# Editing a minibinder against a Kordia S1 domain

The binder covers a surface of strands, loops and short helical segments on an S1 RNA-binding domain-containing protein from Kordia. Nonpolar and aromatic side chains lie there among charged ones.

Target sequence: MIRNINSWNTLKKELHIGEIISGKVFKIEPHGIYIDINKKFYGIVLAPYISKNRITVENYPKIGEIVTGLIIHFSEEIDQKNIEFNYVVVSMKDYISKSESSI

Starting binder, 79 residues: MTEKEAIDEIEDEVADTYENFKKNGYSTEDFIKFLRRYLKPVASNPGDPLGRTLGDIIPDDEALEALAKIILDFFIARQ

Here is the predicted structure of the unmutated complex.
Amino acid sequence: MIRNINSWNTLKKELHIGEIISGKVFKIEPHGIYIDINKKFYGIVLAPYISKNRITVENYPKIGEIVTGLIIHFSEEIDQKNIEFNYVVVSMKDYISKSESSI
Amino acid sequence: MTEKEAIDEIEDEVADTYENFKKNGYSTEDFIKFLRRYLKPVASNPGDPLGRTLGDIIPDDEALEALAKIILDFFIARQ
């Protein structure tokens, strides 16, 4: 029920919206990719945040690939087993846009 | 930004995801789950007209679910 609430609150104090973060892809789904950000909670790059261009699942970053993005949200969910499922939402699209404008 | 313009933009942003769900045999319930996950970050961005408009029309989880179903119905109707 509250197994990770203190750890989650600590993570939200360590990380900030707009911060650059990298993670290793460990799961690929049509809705997005799951990345290990070396924290107690993982990140998710939702499909619209992977690229500004059209992209199919076959062209998502591959498992084991390290991706870089901007933190855009801290999401809190409860799964079908009533277990809290908290994760960091990361945008590769917004990171690429920011990097291009700094040139 | 009008509510219609905001919804149209969301539909454009997620159209490829919807097609990927269909192609990979994912259910409409899976797409609703995705939309709930996607809409929260978008609606939380006050620096963007889309985020401000969506924030006004999604004040709670019930409204979020209702909007997700409207967007799904849009894609179903176009099949």

The binder's first helix lies against target Pro30, Ala47 and Val57, and its second against target Leu46, Pro48, Tyr49 and His73. Each candidate is made from the best design so far, the incumbent, and compared with it. All structures and outcomes are computed rather than measured, so read every binding effect as a prediction.

## 1. F21L and F34L

If F21L and F34L are engineered into this binder, the target is predicted to find it a looser partner. Binder Leu21 keeps the contacts with target Pro30 and His31, but Leu34 holds only His31 and loses Pro48. The leucines probably cover less surface than the rings, although neither edit is tested alone.

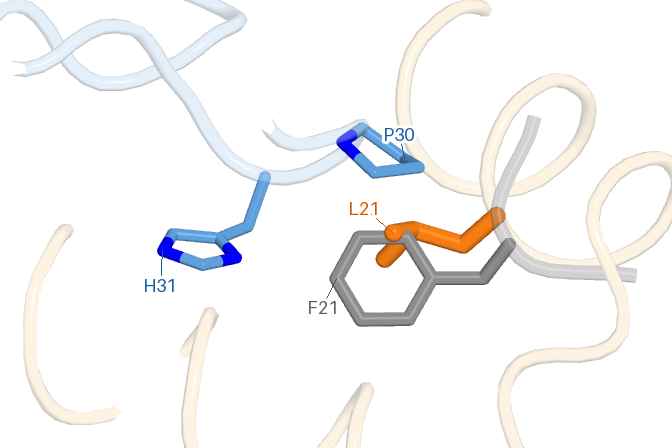
F21L beside target Pro30 and His31, with the old side chain gray, the new one orange and target residues blue. Here and below, any dashes link polar atoms that lie close in one sampled model; the description keeps to bonds found in a majority of the models.

## 2. N20F and P41W

With N20F and P41W, predicted binding weakens sharply. In the incumbent, Asn20 hydrogen-bonds to the backbone of target Ile55 and touches Val57, while binder Pro41 rests against target His73 and Val89. The candidate cannot be placed reliably, and either large ring might crowd its site.

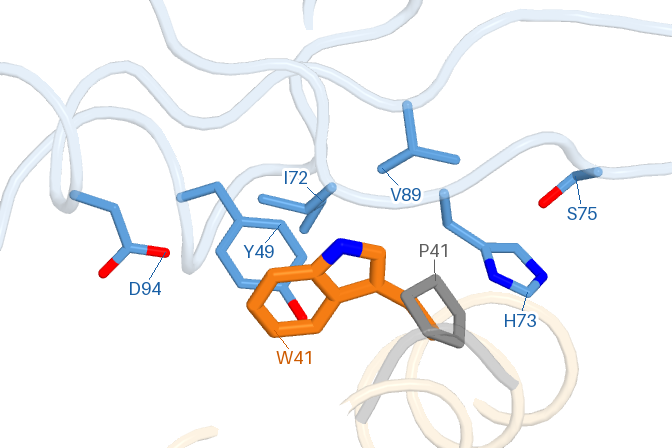
P41W, laid onto the incumbent's pose, among target Tyr49, Ile72, His73, Ser75, Val89 and Asp94.

## 3. E13A

According to the prediction, the E13A variant binds about as well as the incumbent. Glu13, in the first helix, forms a salt bridge with target Lys93, whereas alanine only grazes target Pro48. The bridge appears dispensable, but the edit is not kept.

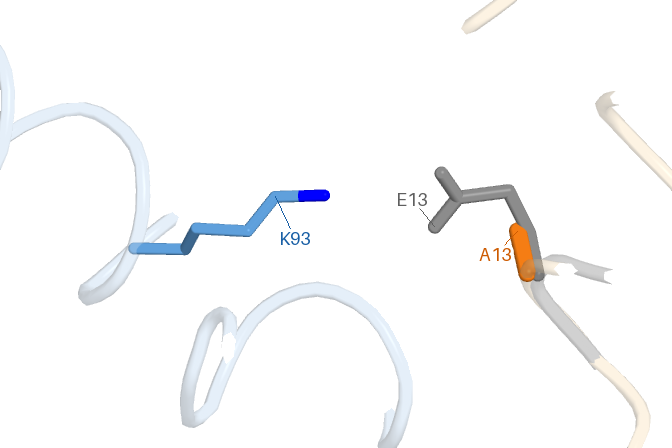
E13A beside target Lys93.

## 4. E13Y

Consider E13Y. Relative to the incumbent, predicted affinity is greatly lowered. No dependable bound arrangement emerges. Since alanine gives up the bridge to target Lys93 harmlessly, tyrosine's bulk is a likelier cause than the missing charge.

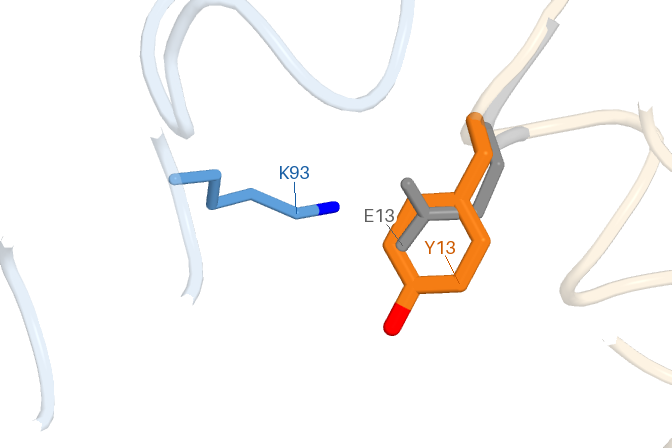
E13Y, laid onto the incumbent's pose, beside target Lys93.

## 5. D61K

If D61K is introduced, the target is expected to find the binder a tighter partner. Position 61, in the fourth helix, makes no lasting target contact as either residue, so contacts do not explain the gain. The charge reversal may act at a distance or within the binder. This candidate becomes the incumbent.

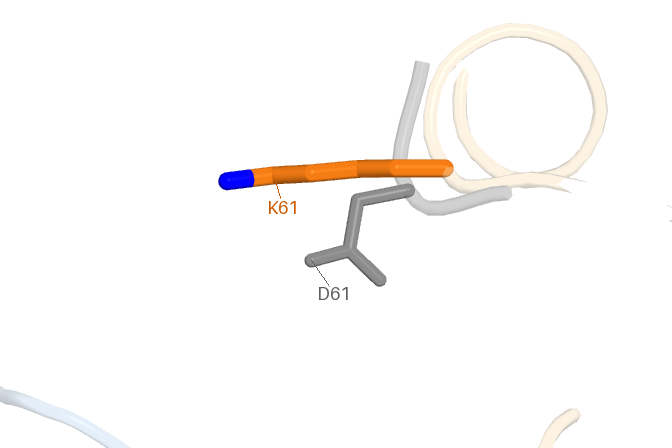
D61K, with no target residue near enough to draw.

## 6. N20F and F21M

With N20F and F21M, modelled binding weakens greatly. The incumbent's first helix sets Asn20 against target Val57, and Phe21 against target Pro30 and His31. The candidate has no trustworthy placement. N20F also appears in candidate 2, which casts suspicion on it without isolating it.

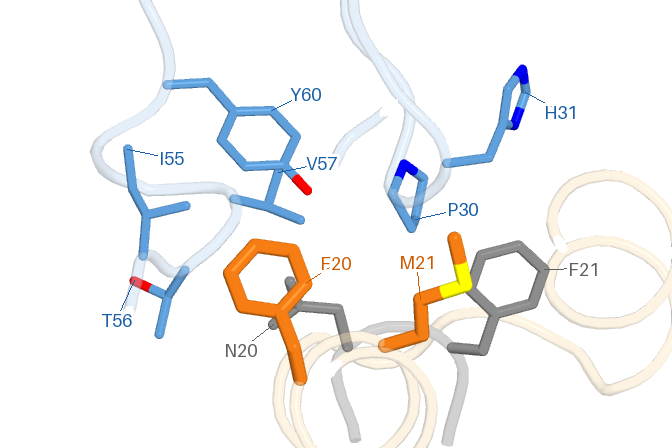
N20F and F21M, laid onto the incumbent's pose, near target Pro30, His31, Ile55, Thr56, Val57 and Tyr60.

## 7. Y26F and V42I

According to the prediction, the variant with Y26F and V42I binds worse than the incumbent. The ring at binder loop position 26 still meets target Pro30, but without its hydroxyl it loses the hydrogen bond to target Glu29. Binder position 42 only brushes target Tyr49 before and after. The lost bond is a plausible cause, though V42I may contribute.

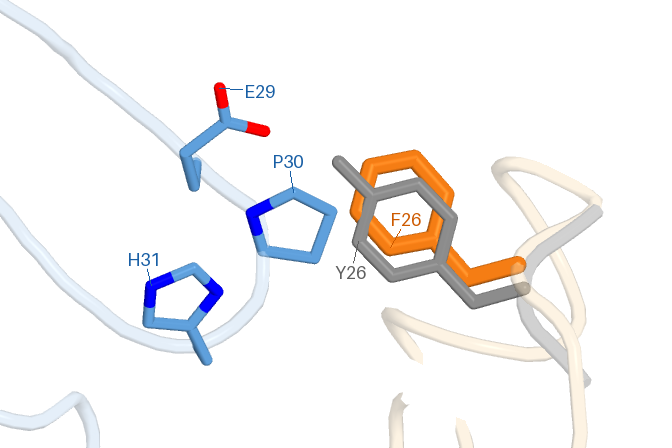
Y26F beside target Glu29, Pro30 and His31.

## 8. N20V

Consider N20V. Computed affinity falls far below the incumbent's. Binder Asn20 lies against target Val57, which might seem to invite a nonpolar neighbour, yet the candidate finds no convincing fit. This single edit suggests that the site needs asparagine's polar amide or its shape.

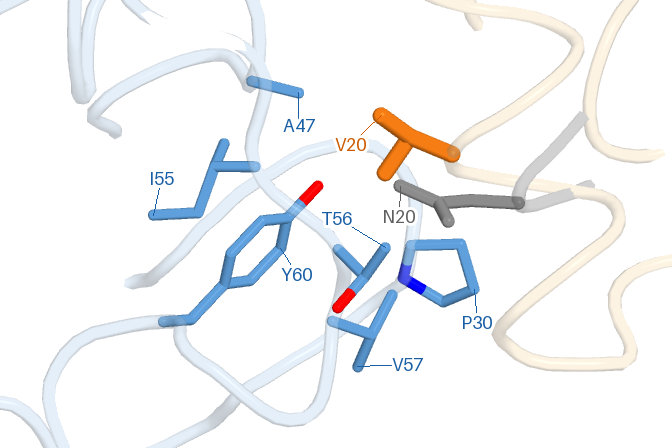
N20V, laid onto the incumbent's pose, among target Pro30, Ala47, Ile55, Thr56, Val57 and Tyr60.

## 9. N20Y and P41K

If N20Y and P41K are built in, the target is predicted to find the binder a far looser partner. Longer side chains replace the compact ones facing target Val57 and, on the second helix, target His73 and Val89. The resulting geometry is uncertain, and either edit could be responsible.

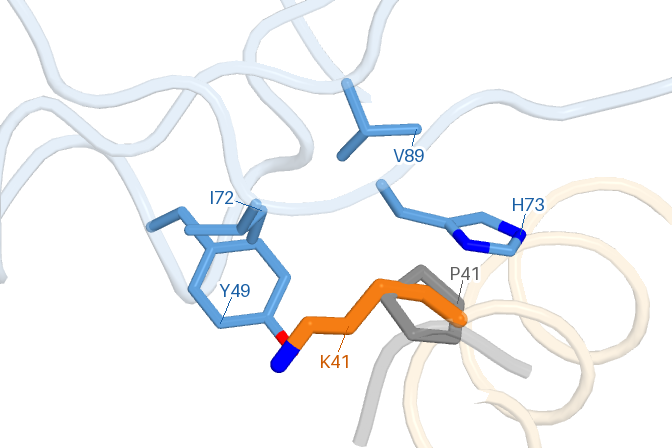
P41K near target Tyr49, Ile72, His73 and Val89.

## 10. T17Y

With T17Y, predicted binding drops steeply. Thr17, in the first helix, sits against target Ala47, and the tyrosine's contacts cannot be assigned reliably. Contact with so small a residue suggests a close approach that leaves no room for a ring.

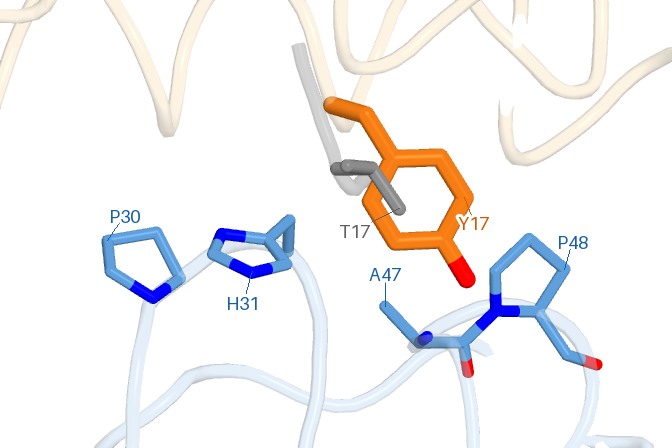
T17Y near target Pro30, His31, Ala47 and Pro48.

## 11. F34A and S44I

The prediction has the variant with F34A and S44I binding far worse than the incumbent. In the second helix, Phe34 spans target His31, Leu46 and Pro48, while binder Ser44 skims target His73. The candidate's placement is unresolved. Removing the ring probably leaves a gap, but isoleucine's share is unknown.

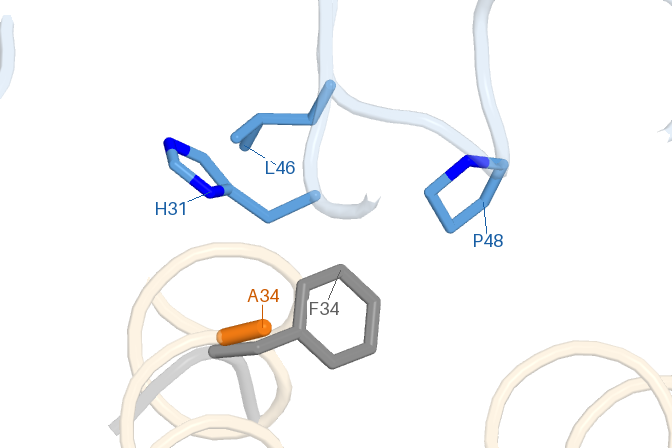
F34A beside target His31, Leu46 and Pro48.

## 12. R37Q

Consider R37Q. Relative to the incumbent, modelled affinity is lowered. Arg37, in the second helix, lies along target Leu46 and forms a salt bridge with target Glu77. Glutamine keeps Leu46 and hydrogen-bonds to target Tyr87, but carries no charge. Binder Lys40 pairs with Glu77 instead, apparently without making up the loss.

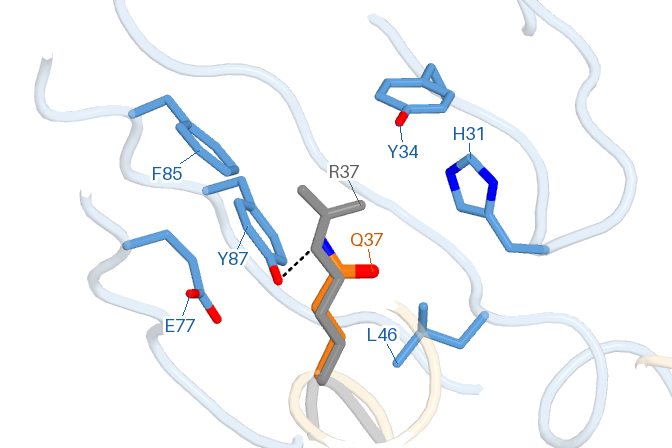
R37Q among target His31, Tyr34, Leu46, Glu77, Phe85 and Tyr87.

## 13. K40H

If K40H is engineered in, the target is expected to find the binder a much looser partner. Binder Lys40 has only glancing contact with target His73 and Glu76, and the candidate cannot be positioned with confidence, so contacts explain little. A flexible positive side chain may suit the acidic patch at target Glu76 and Glu77.

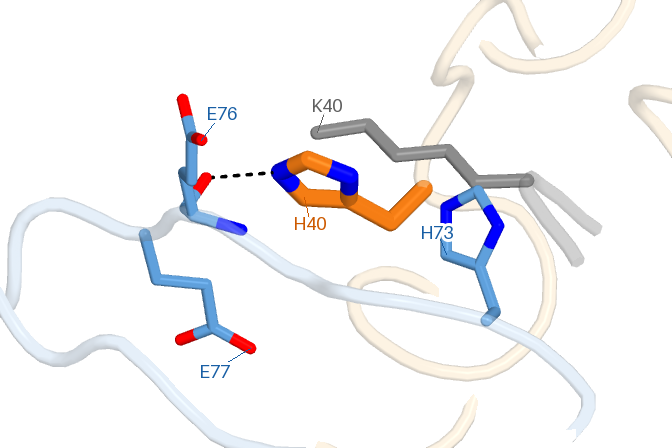
K40H near target His73, Glu76 and Glu77.

## 14. D16G and R37K

With D16G and R37K, computed binding weakens severely. Glycine in the first helix gives up Asp16's salt bridge to target Arg54, while binder Lys37 retains the bridge to target Glu77. The binder shifts, gaining other contacts with Arg54 but separating its Glu13, Asn20 and Phe21 from target Lys93, Val57 and His31, respectively. Either edit could drive the shift.

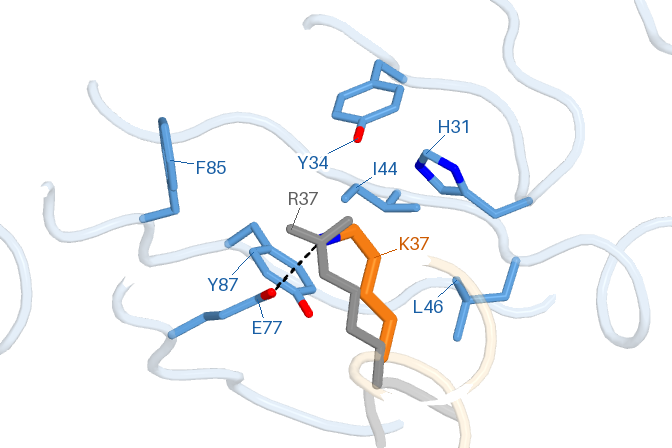
R37K among target His31, Tyr34, Ile44, Leu46, Glu77, Phe85 and Tyr87.

## 15. F21M and P41A

According to the prediction, the variant with F21M and P41A binds better than the incumbent. Flexible Met21 preserves the packing against target Pro30 and His31, and Ala41 touches the target more lightly than proline. Binder Arg37 gains a hydrogen bond to target Tyr87, while binder Ser44 and Asn45 settle against target His73 and Ile72. Removing proline may relax the second helix, though the credit belongs to the pair. Both edits are carried forward.

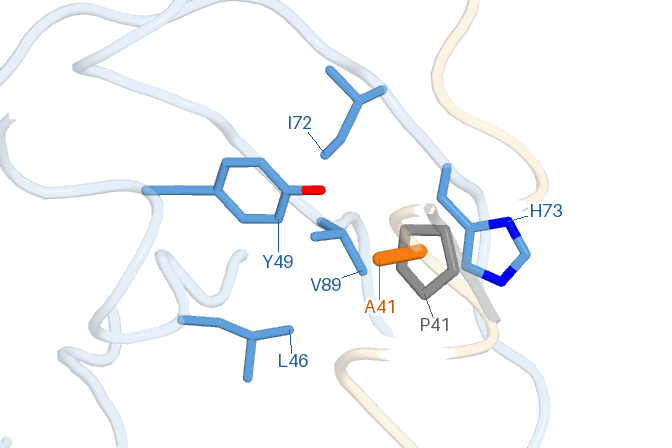
P41A among target Leu46, Tyr49, Ile72, His73 and Val89.

## 16. R37V and A41G

Consider R37V with A41G. Predicted affinity is much lower than the incumbent's. Binder Val37 reaches target Leu46 but neither Glu77 nor Tyr87, and Gly41 merely grazes target His73. Binder Asn45 also loses target Ile72 and Asp94. Lost polar contacts and a floppier helix may both contribute.

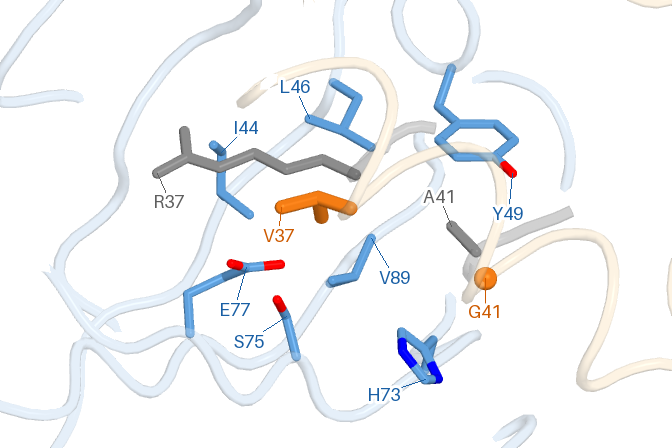
R37V and A41G near target Ile44, Leu46, Tyr49, His73, Ser75, Glu77 and Val89.

## 17. N24I and S44H

If N24I and S44H are introduced, the target is predicted to find the binder an essentially unchanged partner. Binder Ile24 touches target Pro30 as asparagine does. Binder His44 stays against target His73 but loses serine's hydrogen bond, perhaps offset by a new one from binder Lys40 to the backbone of target Glu76. Neither edit is kept.

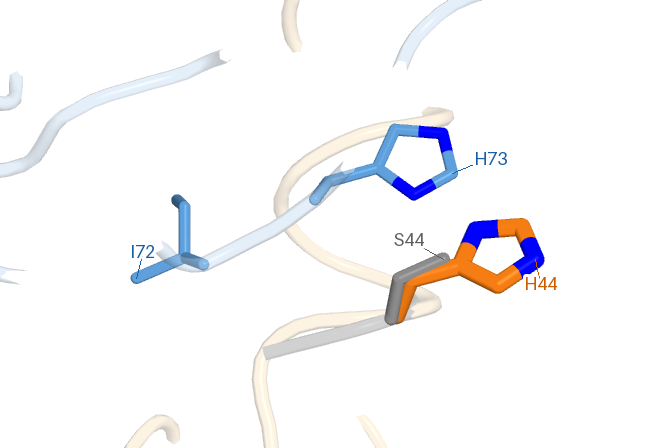
S44H beside target Ile72 and His73.

## 18. D16G and N45Q

With D16G and N45Q, predicted binding improves. Gly16 again forfeits the bridge to target Arg54. In the binder loop, the longer Gln45 stays against target Ile72 and hydrogen-bonds to target Tyr49 instead of Asp94. Binder Asn20 gains a hydrogen bond to target Tyr60, and binder Ala41 settles against Tyr49. These gains may outweigh the lost bridge, and both edits are kept. D16G is tolerated here, which points tentatively to R37K in candidate 14.

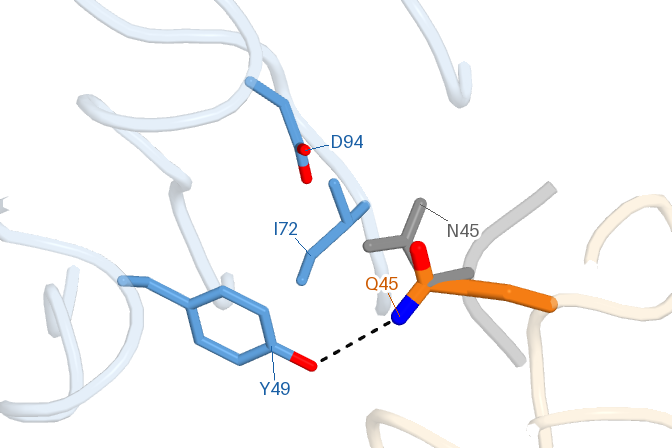
N45Q near target Tyr49, Ile72 and Asp94.

## The resulting design

Candidate 18 is the best overall. It carries D16G, F21M, P41A, N45Q and D61K, and is predicted to bind far better than the starting design, with a confidently modelled interface.

Final sequence: MTEKEAIDEIEDEVAGTYENMKKNGYSTEDFIKFLRRYLKAVASQPGDPLGRTLGDIIPDKEALEALAKIILDFFIARQ

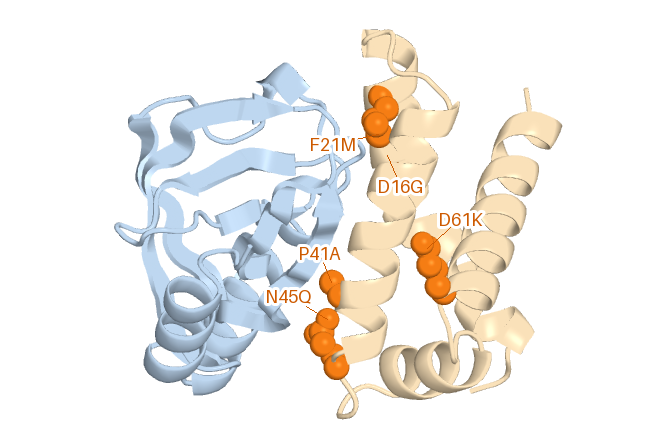
The whole final complex, with the target pale blue, the binder pale orange and side chains that differ from the start as orange spheres.

## What this target wants

Along the binder's first helix, the predictions favor compact Thr17 against target Ala47 and polar Asn20 beside target Ile55, Val57 and Tyr60. Methionine or phenylalanine at binder position 21 covers target Pro30 and His31, and binder Tyr26 offers a hydroxyl to target Glu29.

Along the second helix, they favor aromatic Phe34 and Tyr38 over target Leu46 and Pro48, although Tyr38 is never varied. They also favor Arg37 reaching target Glu77 and Tyr87, lysine at 40 and alanine at 41, followed by Gln45 in the loop. Several of these preferences rest on paired edits, whereas binder Lys61 helps on its own without steady contact.

The salt bridges from binder positions 13 and 16 appear expendable. The predictions argue against tyrosine at 13 or 17 and against replacing Asn20, Arg37 or Lys40. Less certainly, they disfavor shrinking Phe34 or placing a large side chain at 41.